User: The target is probable plastid-lipid-associated protein 11, chloroplastic (PAP11), from Arabidopsis thaliana: CSIFANPAQRAKRKLLELISEEDRGLRTQKDPKKRDEIVNAIESMTVIGRSSITTDDSLSATWRLLWTTEKEQLFIIEKAGLFGTTAGDVLQVIDVNKRILNNVITFPPDGVFFVRSDIDIASPQRVNFRFNSAVLRGKNWELPLPPFGKGWFENVYMDGEIRVAKDIRGDYLIVDRAPYNWTESFV

The starting minibinder is: SPETYLEQAKELLREAKELARQAVEEDRAGNYQEALYLYFQAIWKLFRALFELELALEQETDPSRREQLERLIKELEDKIREYLERARQLEEKLS

Backbone model:
């Protein structure tokens, strides 16, 4: 259905193609031209998503990172080798009804860095968040870390497969719905 | 600016040095769980400092200053590895 897809489907496919070889954003950091192309494609998705409600119950999911410009998250992913591991899936776990957001970086087989946040819906597309705790966990140990920060993000486009967001710092996030649910494990 | 990131890194390094000093003190006293906690907190501060130094390097254009930043980054990575090795040893003592 590629050549007969509606304009929204074509814009979405172009965006996903643009980010597919970018190593979740690590390659993009070194390629301003590629970044501009992706941002332009995000603006197309923003136009398509204008006026939609992206903060309803369908926001509740385990979301898996496809691409971001957020430098700190990318730094943690890039430097996982310093700690003797590699970064696995990077997740946002959202439950709108419980008003929670957990940002998760997995480090298989047993490692995880996650930040627990409270959220509130500020508008049809905007979510406010405030970090309330952070944890770095290995197989047999857990280190609580001081939480830091608050902000907002706007989901400028969301469908049954992906979500595209922009945050207060001007960073972008593209995620898809994971085929699993992530939960905390204390084993 | 590179100077702003450097100042933030310096503060984080100062905090990490104090945490590491406390960790060594607890380690020597046989308080291994406390020492382990303090080493990990020091490692976290060093890692955040490393991030600030990488941002400084990204903005720095002078080749000599870039080389100095690269050396400092390498030194911090080595220090993180050193503390991680001590933390691993402490975990063995506690198991």
């Amino acid at each position: 259905c590629s050549i007969f897809a509606n304009p929204a489907q074509r814009a979405k496919r172009k965006l996903l193609e643009l980010i597919s070889e970018e190593d979740r954003g690590l390659r993009t950091q070194k390629d301003p031209k590629k970044r501009d192309e992706i941002v332009n494609a995000i603006e197309s998705m923003t136009v398509i998503g204008r006026s939609s409600i992206t903060t309803d119950d369908s926001l509740s999911a385990t979301w898996r990172l496809l691409w971001t410009t957020e430098k700190e998250q990318l730094f943690i992913i890039e430097k996982a080798g310093l700690f003797g591991t590699t970064a696995g899936d990077v997740l946002q776990v959202i439950d709108v009804n419980k008003r929670i957001l957990n940002n998760v970086i997995t480090f298989p087989p047993d490692g995880v860095f996650f930040v627990r946040s409270d959220i509130d819906i500020a508008s049809p597309q905007r979510v406010n968040f405030r970090f309330n705790s952070a944890v770095l966990r290995g197989k047999n140990w857990e280190l609580p870390l001081p939480p830091f920060g608050k902000g907002w993000f706007e989901n400028v486009y969301m469908d049954g497969e992906i979500r595209v967001a922009k945050d207060i710092r001007g960073d972008y996030l593209i995620v898809d719905r994971a085929p699993y649910n992530w939960t905390e494990s204390f084993v | 600016s590179p100077e702003t990131y450097l100042e933030q890194a310096k503060e984080l390094l100062r905090e990490a040095k104090e945490l590491a000093r406390q960790a060594v003190e607890e380690d020597r006293a046989g308080n291994y769980q406390e020492a382990l906690y303090l080493y990990f907190q020091a490692i976290w501060k060093l890692f955040r400092a490393l991030f600030e130094l990488e941002l400084a390097l990204e903005q720095e254009t002078d080749p000599s200053r870039r080389e100095q930043l690269e050396r400092l980054i390498k030194e911090l990575e080595d220090k993180i590895r050193e503390y991680l090795e001590r933390a691993r040893q402490l975990e063995e003592k506690l198991s």

All structures and outcomes discussed here are computed predictions, not laboratory measurements.

What does Y37→L/R81→W do to the binder?

Advisor: Predicted binding is weaker, so the starting design remains the incumbent. On binder helix 2, Y37 lies against target L143 and P144, whereas L37 meets target W141. Binder L36 also gains contact with W141, and binder Q41 with L143. On helix 3, W81 touches target L82 just as arginine does. These contacts don't reveal which mutation costs more.

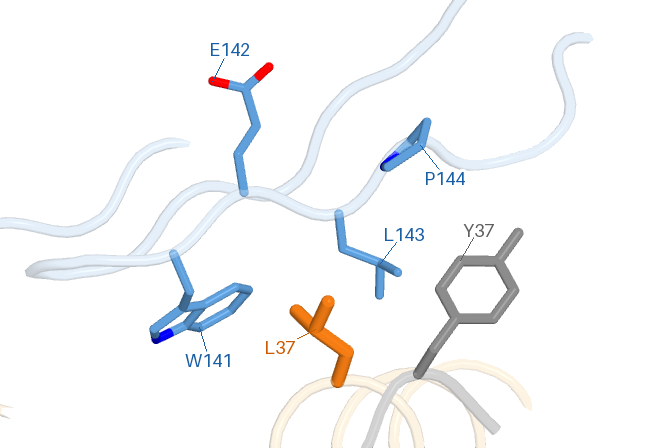
Y37→L near target W141, E142, L143 and P144, with the old side chain gray, the new one orange and target residues blue. Each close-up shows one of several predicted models, with close polar atoms joined by dashes; only those that persist from model to model count as bonds in the text.

User: What about Q33→R/Y37→L?

Advisor: This mutant is predicted to bind slightly more tightly and becomes the incumbent. Binder Q33, on helix 2, has no stable partner, but the longer R33 hydrogen-bonds to the backbone of target loop residue N140. Binder L36, L37 and Q41 settle as before, and binder E91 gains a hydrogen bond to the target K139 backbone. Holding this loop may help, though neither mutation is isolated.

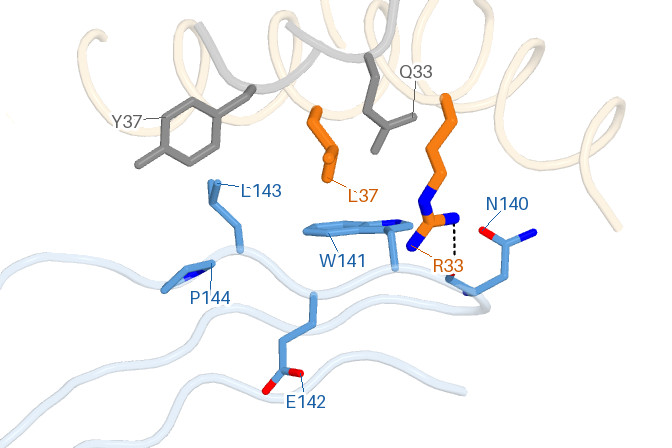
Q33→R/Y37→L beside target residues N140 through P144.

User: From there, how does R33→Q/F47→W fare?

Advisor: It underperforms in silico by a wide margin. Binder F47, on helix 2, nestles among target helix residues F75, I76, K79 and F83. Tryptophan keeps those neighbors but may fit them poorly. Q33 also gives up the N140 bond, and binder E91 loses its hold on target K139 and N140, so the cause could be shared.

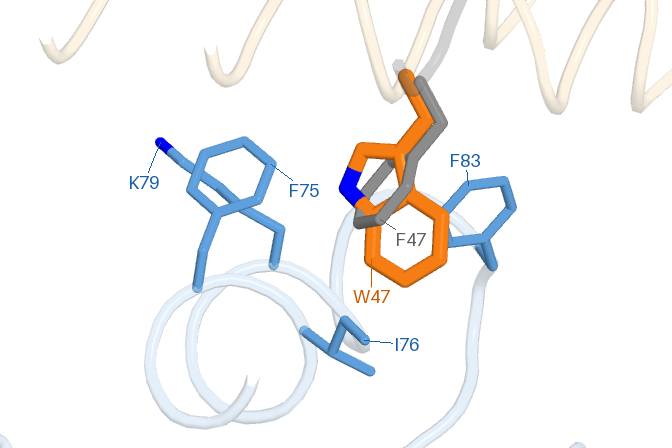
F47→W among target F75, I76, K79 and F83.

User: And R33→Q/A87→L?

Advisor: By the model, it is less likely to bind than the incumbent. Neither alanine nor leucine at binder position 87, on helix 3, steadily touches the target. The bond from R33 disappears, and binder L36, L37 and Q41 lose contact with target W141 and L143, although binder F40 picks up L143. Looser packing along that strand may be responsible.

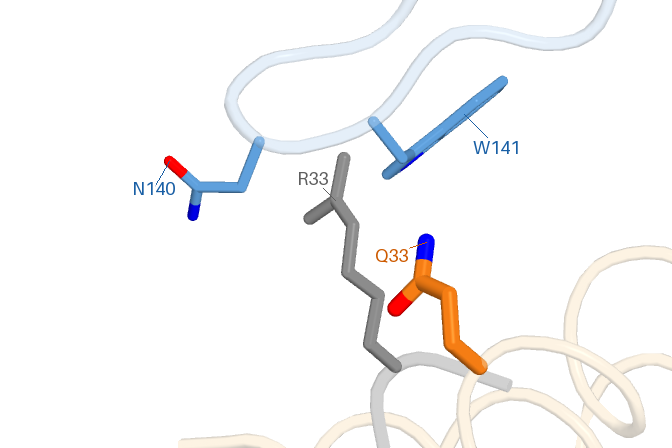
R33→Q beside target N140 and W141.

User: What happens with R33→Q/R48→M?

Advisor: Predicted binding is about the same, and the incumbent stays. Binder position 48, on helix 2, has no lasting target contact as arginine or methionine. Q33 only grazes target W141, so losing the N140 bond appears cheap. That suggests F47→W and A87→L contribute to the earlier losses.

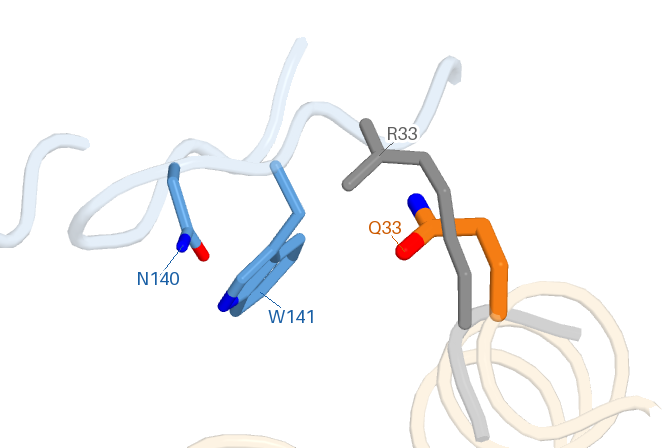
R33→Q with target N140 and W141.

User: How about R33→Q/R88→W?

Advisor: It performs on a par with the incumbent in silico and is not kept. On binder helix 3, R88 only brushes target F83, while W88 rests against it. Binder positions 33 and 91 lose their hydrogen bonds to target N140, which may offset the added aromatic contact.

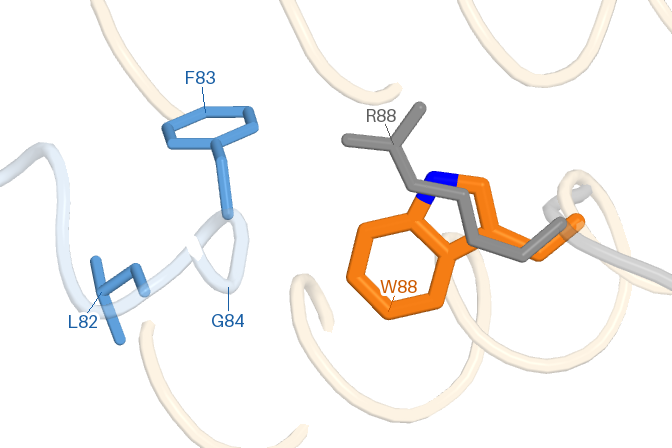
R88→W near target L82, F83 and G84.

User: What does R88→Y do alone?

Advisor: Predicted binding is stronger, and Y88 joins R33 and L37 in the incumbent. A glancing contact becomes a hydrogen bond to the backbone of target F83. The gain belongs to this mutation, perhaps because a rigid ring positions its hydroxyl more reliably than flexible arginine positions its tip.

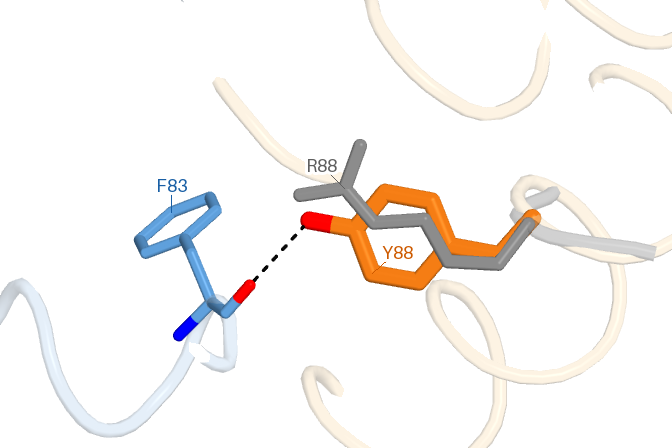
R88→Y beside target F83.

User: On that background, what about R33→Q/W44→F/L55→E?

Advisor: The model finds it about as likely to bind, so nothing carries forward. On binder helix 2, the smaller F44 keeps target L145 but lets go of F113, while E55 turns a faint contact with target K71 into a salt bridge. The bond from R33 is lost, as is binder E92's salt bridge to target K139, and binder E54 nears the like-charged target E78. Gains and losses may cancel.

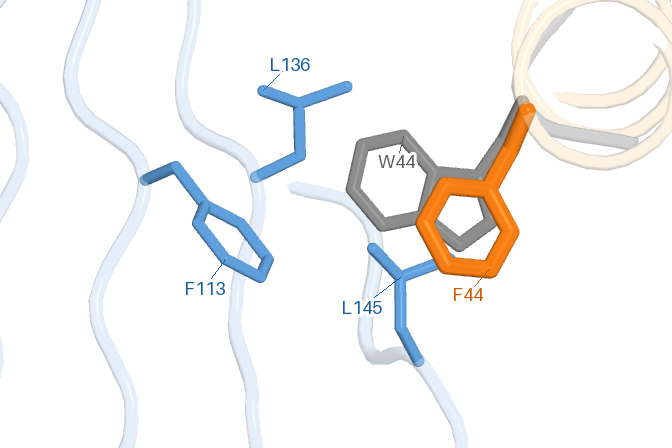
W44→F near target F113, L136 and L145.

User: And R33→Q/L55→W/Y88→R?

Advisor: This mutant is predicted to bind far more weakly. Binder W55 leans on target K71, but binder E58 loses its salt bridge to that lysine, possibly crowded out. Binder Q33 releases target N140, and binder E91 releases K139. R88 still bonds to the F83 backbone here, so that bond alone cannot explain tyrosine's advantage.

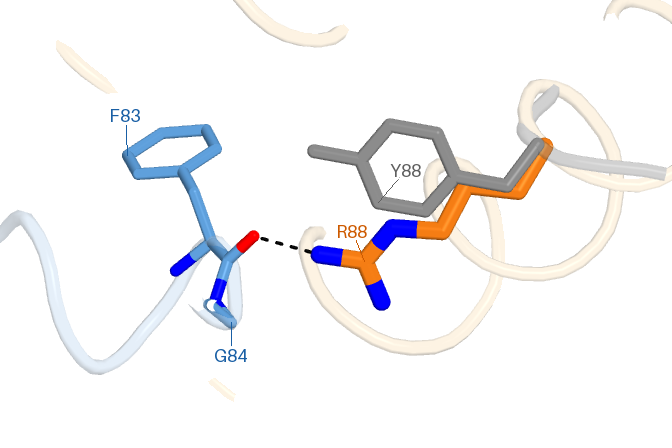
Y88→R beside target F83 and G84.

User: What comes of R33→Q/F47→Y/Y88→R?

Advisor: Predicted binding is much weaker. Binder Y47 retains phenylalanine's neighbors and adds hydrogen bonds to the backbones of target F75 and I76, yet burying a hydroxyl there may cost more than those bonds repay. R88 keeps the F83 bond, while binder positions 33 and 91 lose their links to the target loop. The accompanying reversions prevent blaming Y47 alone.

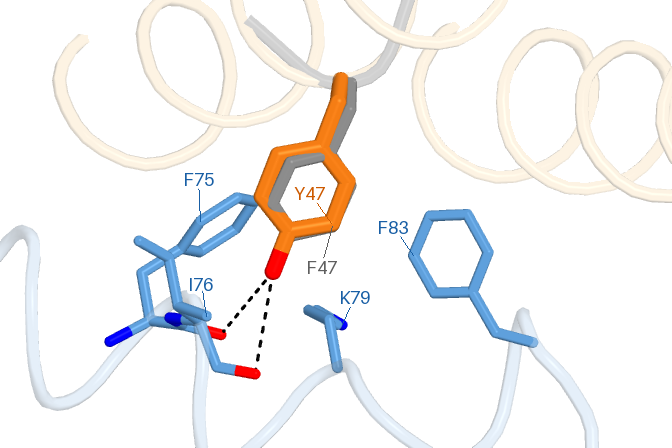
F47→Y among target F75, I76, K79 and F83.

User: How does R33→Q/Y88→R/E91→Y compare?

Advisor: It underperforms the incumbent in silico. E91, on binder helix 3, hydrogen-bonds with target K139, N140 and W141, whereas Y91 engages only N140. Binder E92 and S95 also lose K139, and neither Q33 nor R88 holds the target steadily. A thinner polar network plausibly contributes, alongside the loss of Y88.

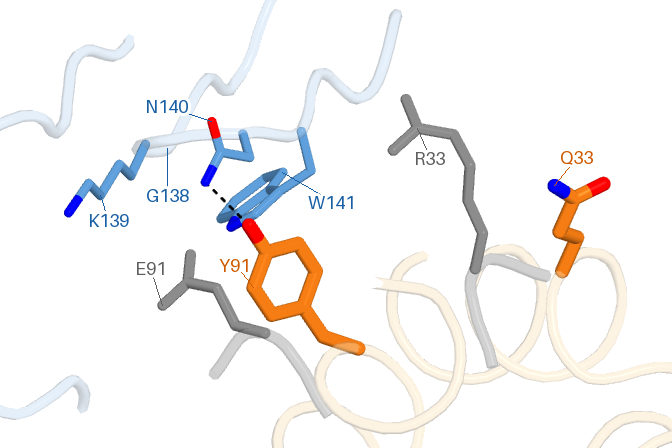
R33→Q/E91→Y near target G138, K139, N140 and W141.

User: What about W44→Y/R48→W?

Advisor: It is slightly more likely to bind, by the model, and becomes the incumbent. Binder Y44 preserves the contacts with target F113 and L145. W48 reaches target E72 and I76, where arginine has no steady contact. The broad ring's added coverage may explain the gain, though the mutations arrive together.

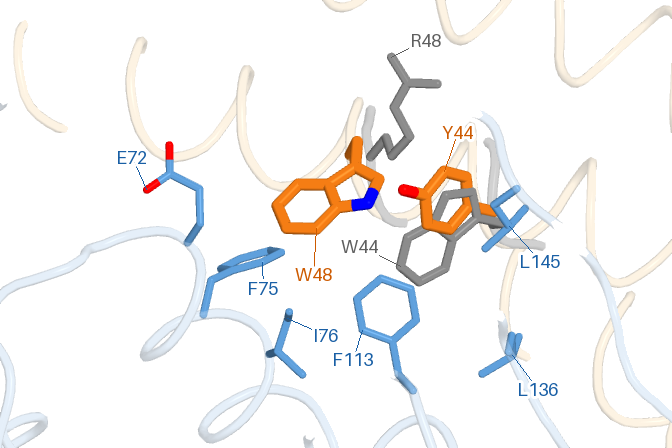
W44→Y/R48→W with target E72, F75, I76, F113, L136 and L145.

User: What does Y44→A do?

Advisor: Predicted binding is essentially unchanged, and the incumbent keeps Y44. Alanine reaches neither target F113 nor L145, so those contacts seem to add little in this background. A side chain can touch the target without being essential.

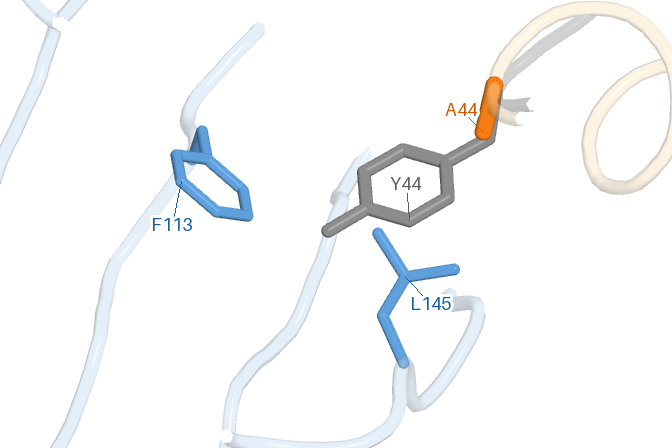
Y44→A near target F113 and L145.

User: And W48→K/R81→M?

Advisor: The mutant is predicted to bind more weakly and is set aside. Binder K48 only skims target E72 and F148, forming no salt bridge and giving up tryptophan's contact with I76. Binder M81 keeps arginine's contact with target L82, while binder Y44 loses F113. Removing the ring at 48 is the likelier cause, but M81 may contribute.

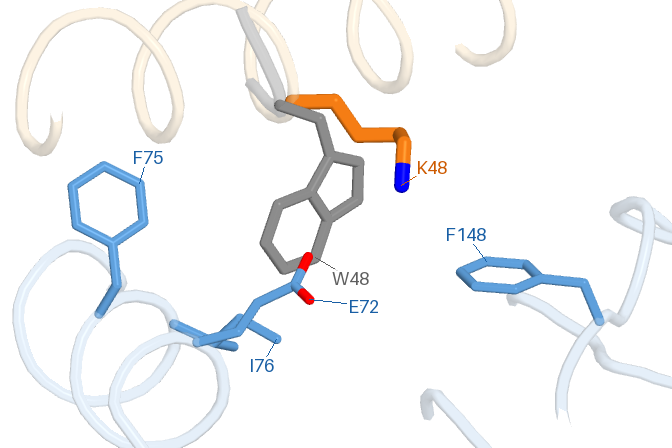
W48→K near target E72, F75, I76 and F148.

User: Which design comes out best overall?

Advisor: The incumbent carrying Q33→R/Y37→L/W44→Y/R48→W/R88→Y, whose predicted binding is far stronger than the starting design's, with a confidently modelled interface.

Its sequence is: SPETYLEQAKELLREAKELARQAVEEDRAGNYREALLLYFQAIYKLFWALFELELALEQETDPSRREQLERLIKELEDKIREYLERAYQLEEKLS

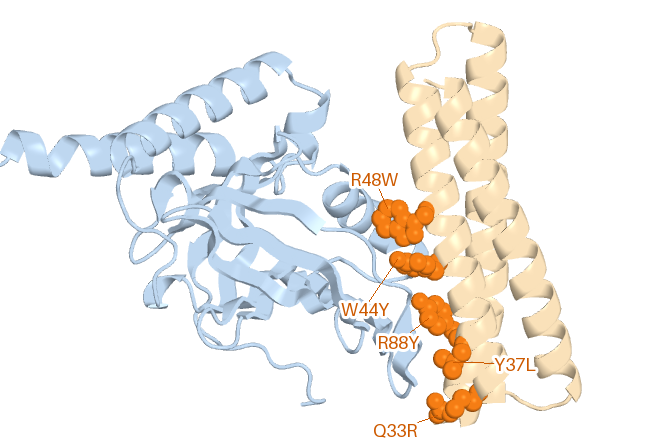
The whole final complex, with the target pale blue, the binder pale orange and side chains that differ from the start as orange spheres.

User: What does this target want from a binder?

Advisor: The predictions favor a hydrophobic face against the target's helical patch around F75, I76 and F83, with phenylalanine at binder position 47 and probably tryptophan at 48. Binder I43, L50, F51 and L84 extend that face, flanked by salt bridges from binder E54 and E77 to target K79 and from binder E58 to target K71, although no mutant probes these directly.

At the edges, they favor tyrosine at binder position 88, the best isolated gain, and glutamate at 91 facing target K139 and W141. Binder R33 with L37 offers a small benefit, while position 44 tolerates even alanine.

They lean against tryptophan or tyrosine at 47, lysine at 48, tryptophan at 55, leucine at 87, tyrosine at 91 and replacing R81, though each warning rests on combined mutations. Added bulk or a new hydrogen bond looks most useful when the surrounding contacts survive.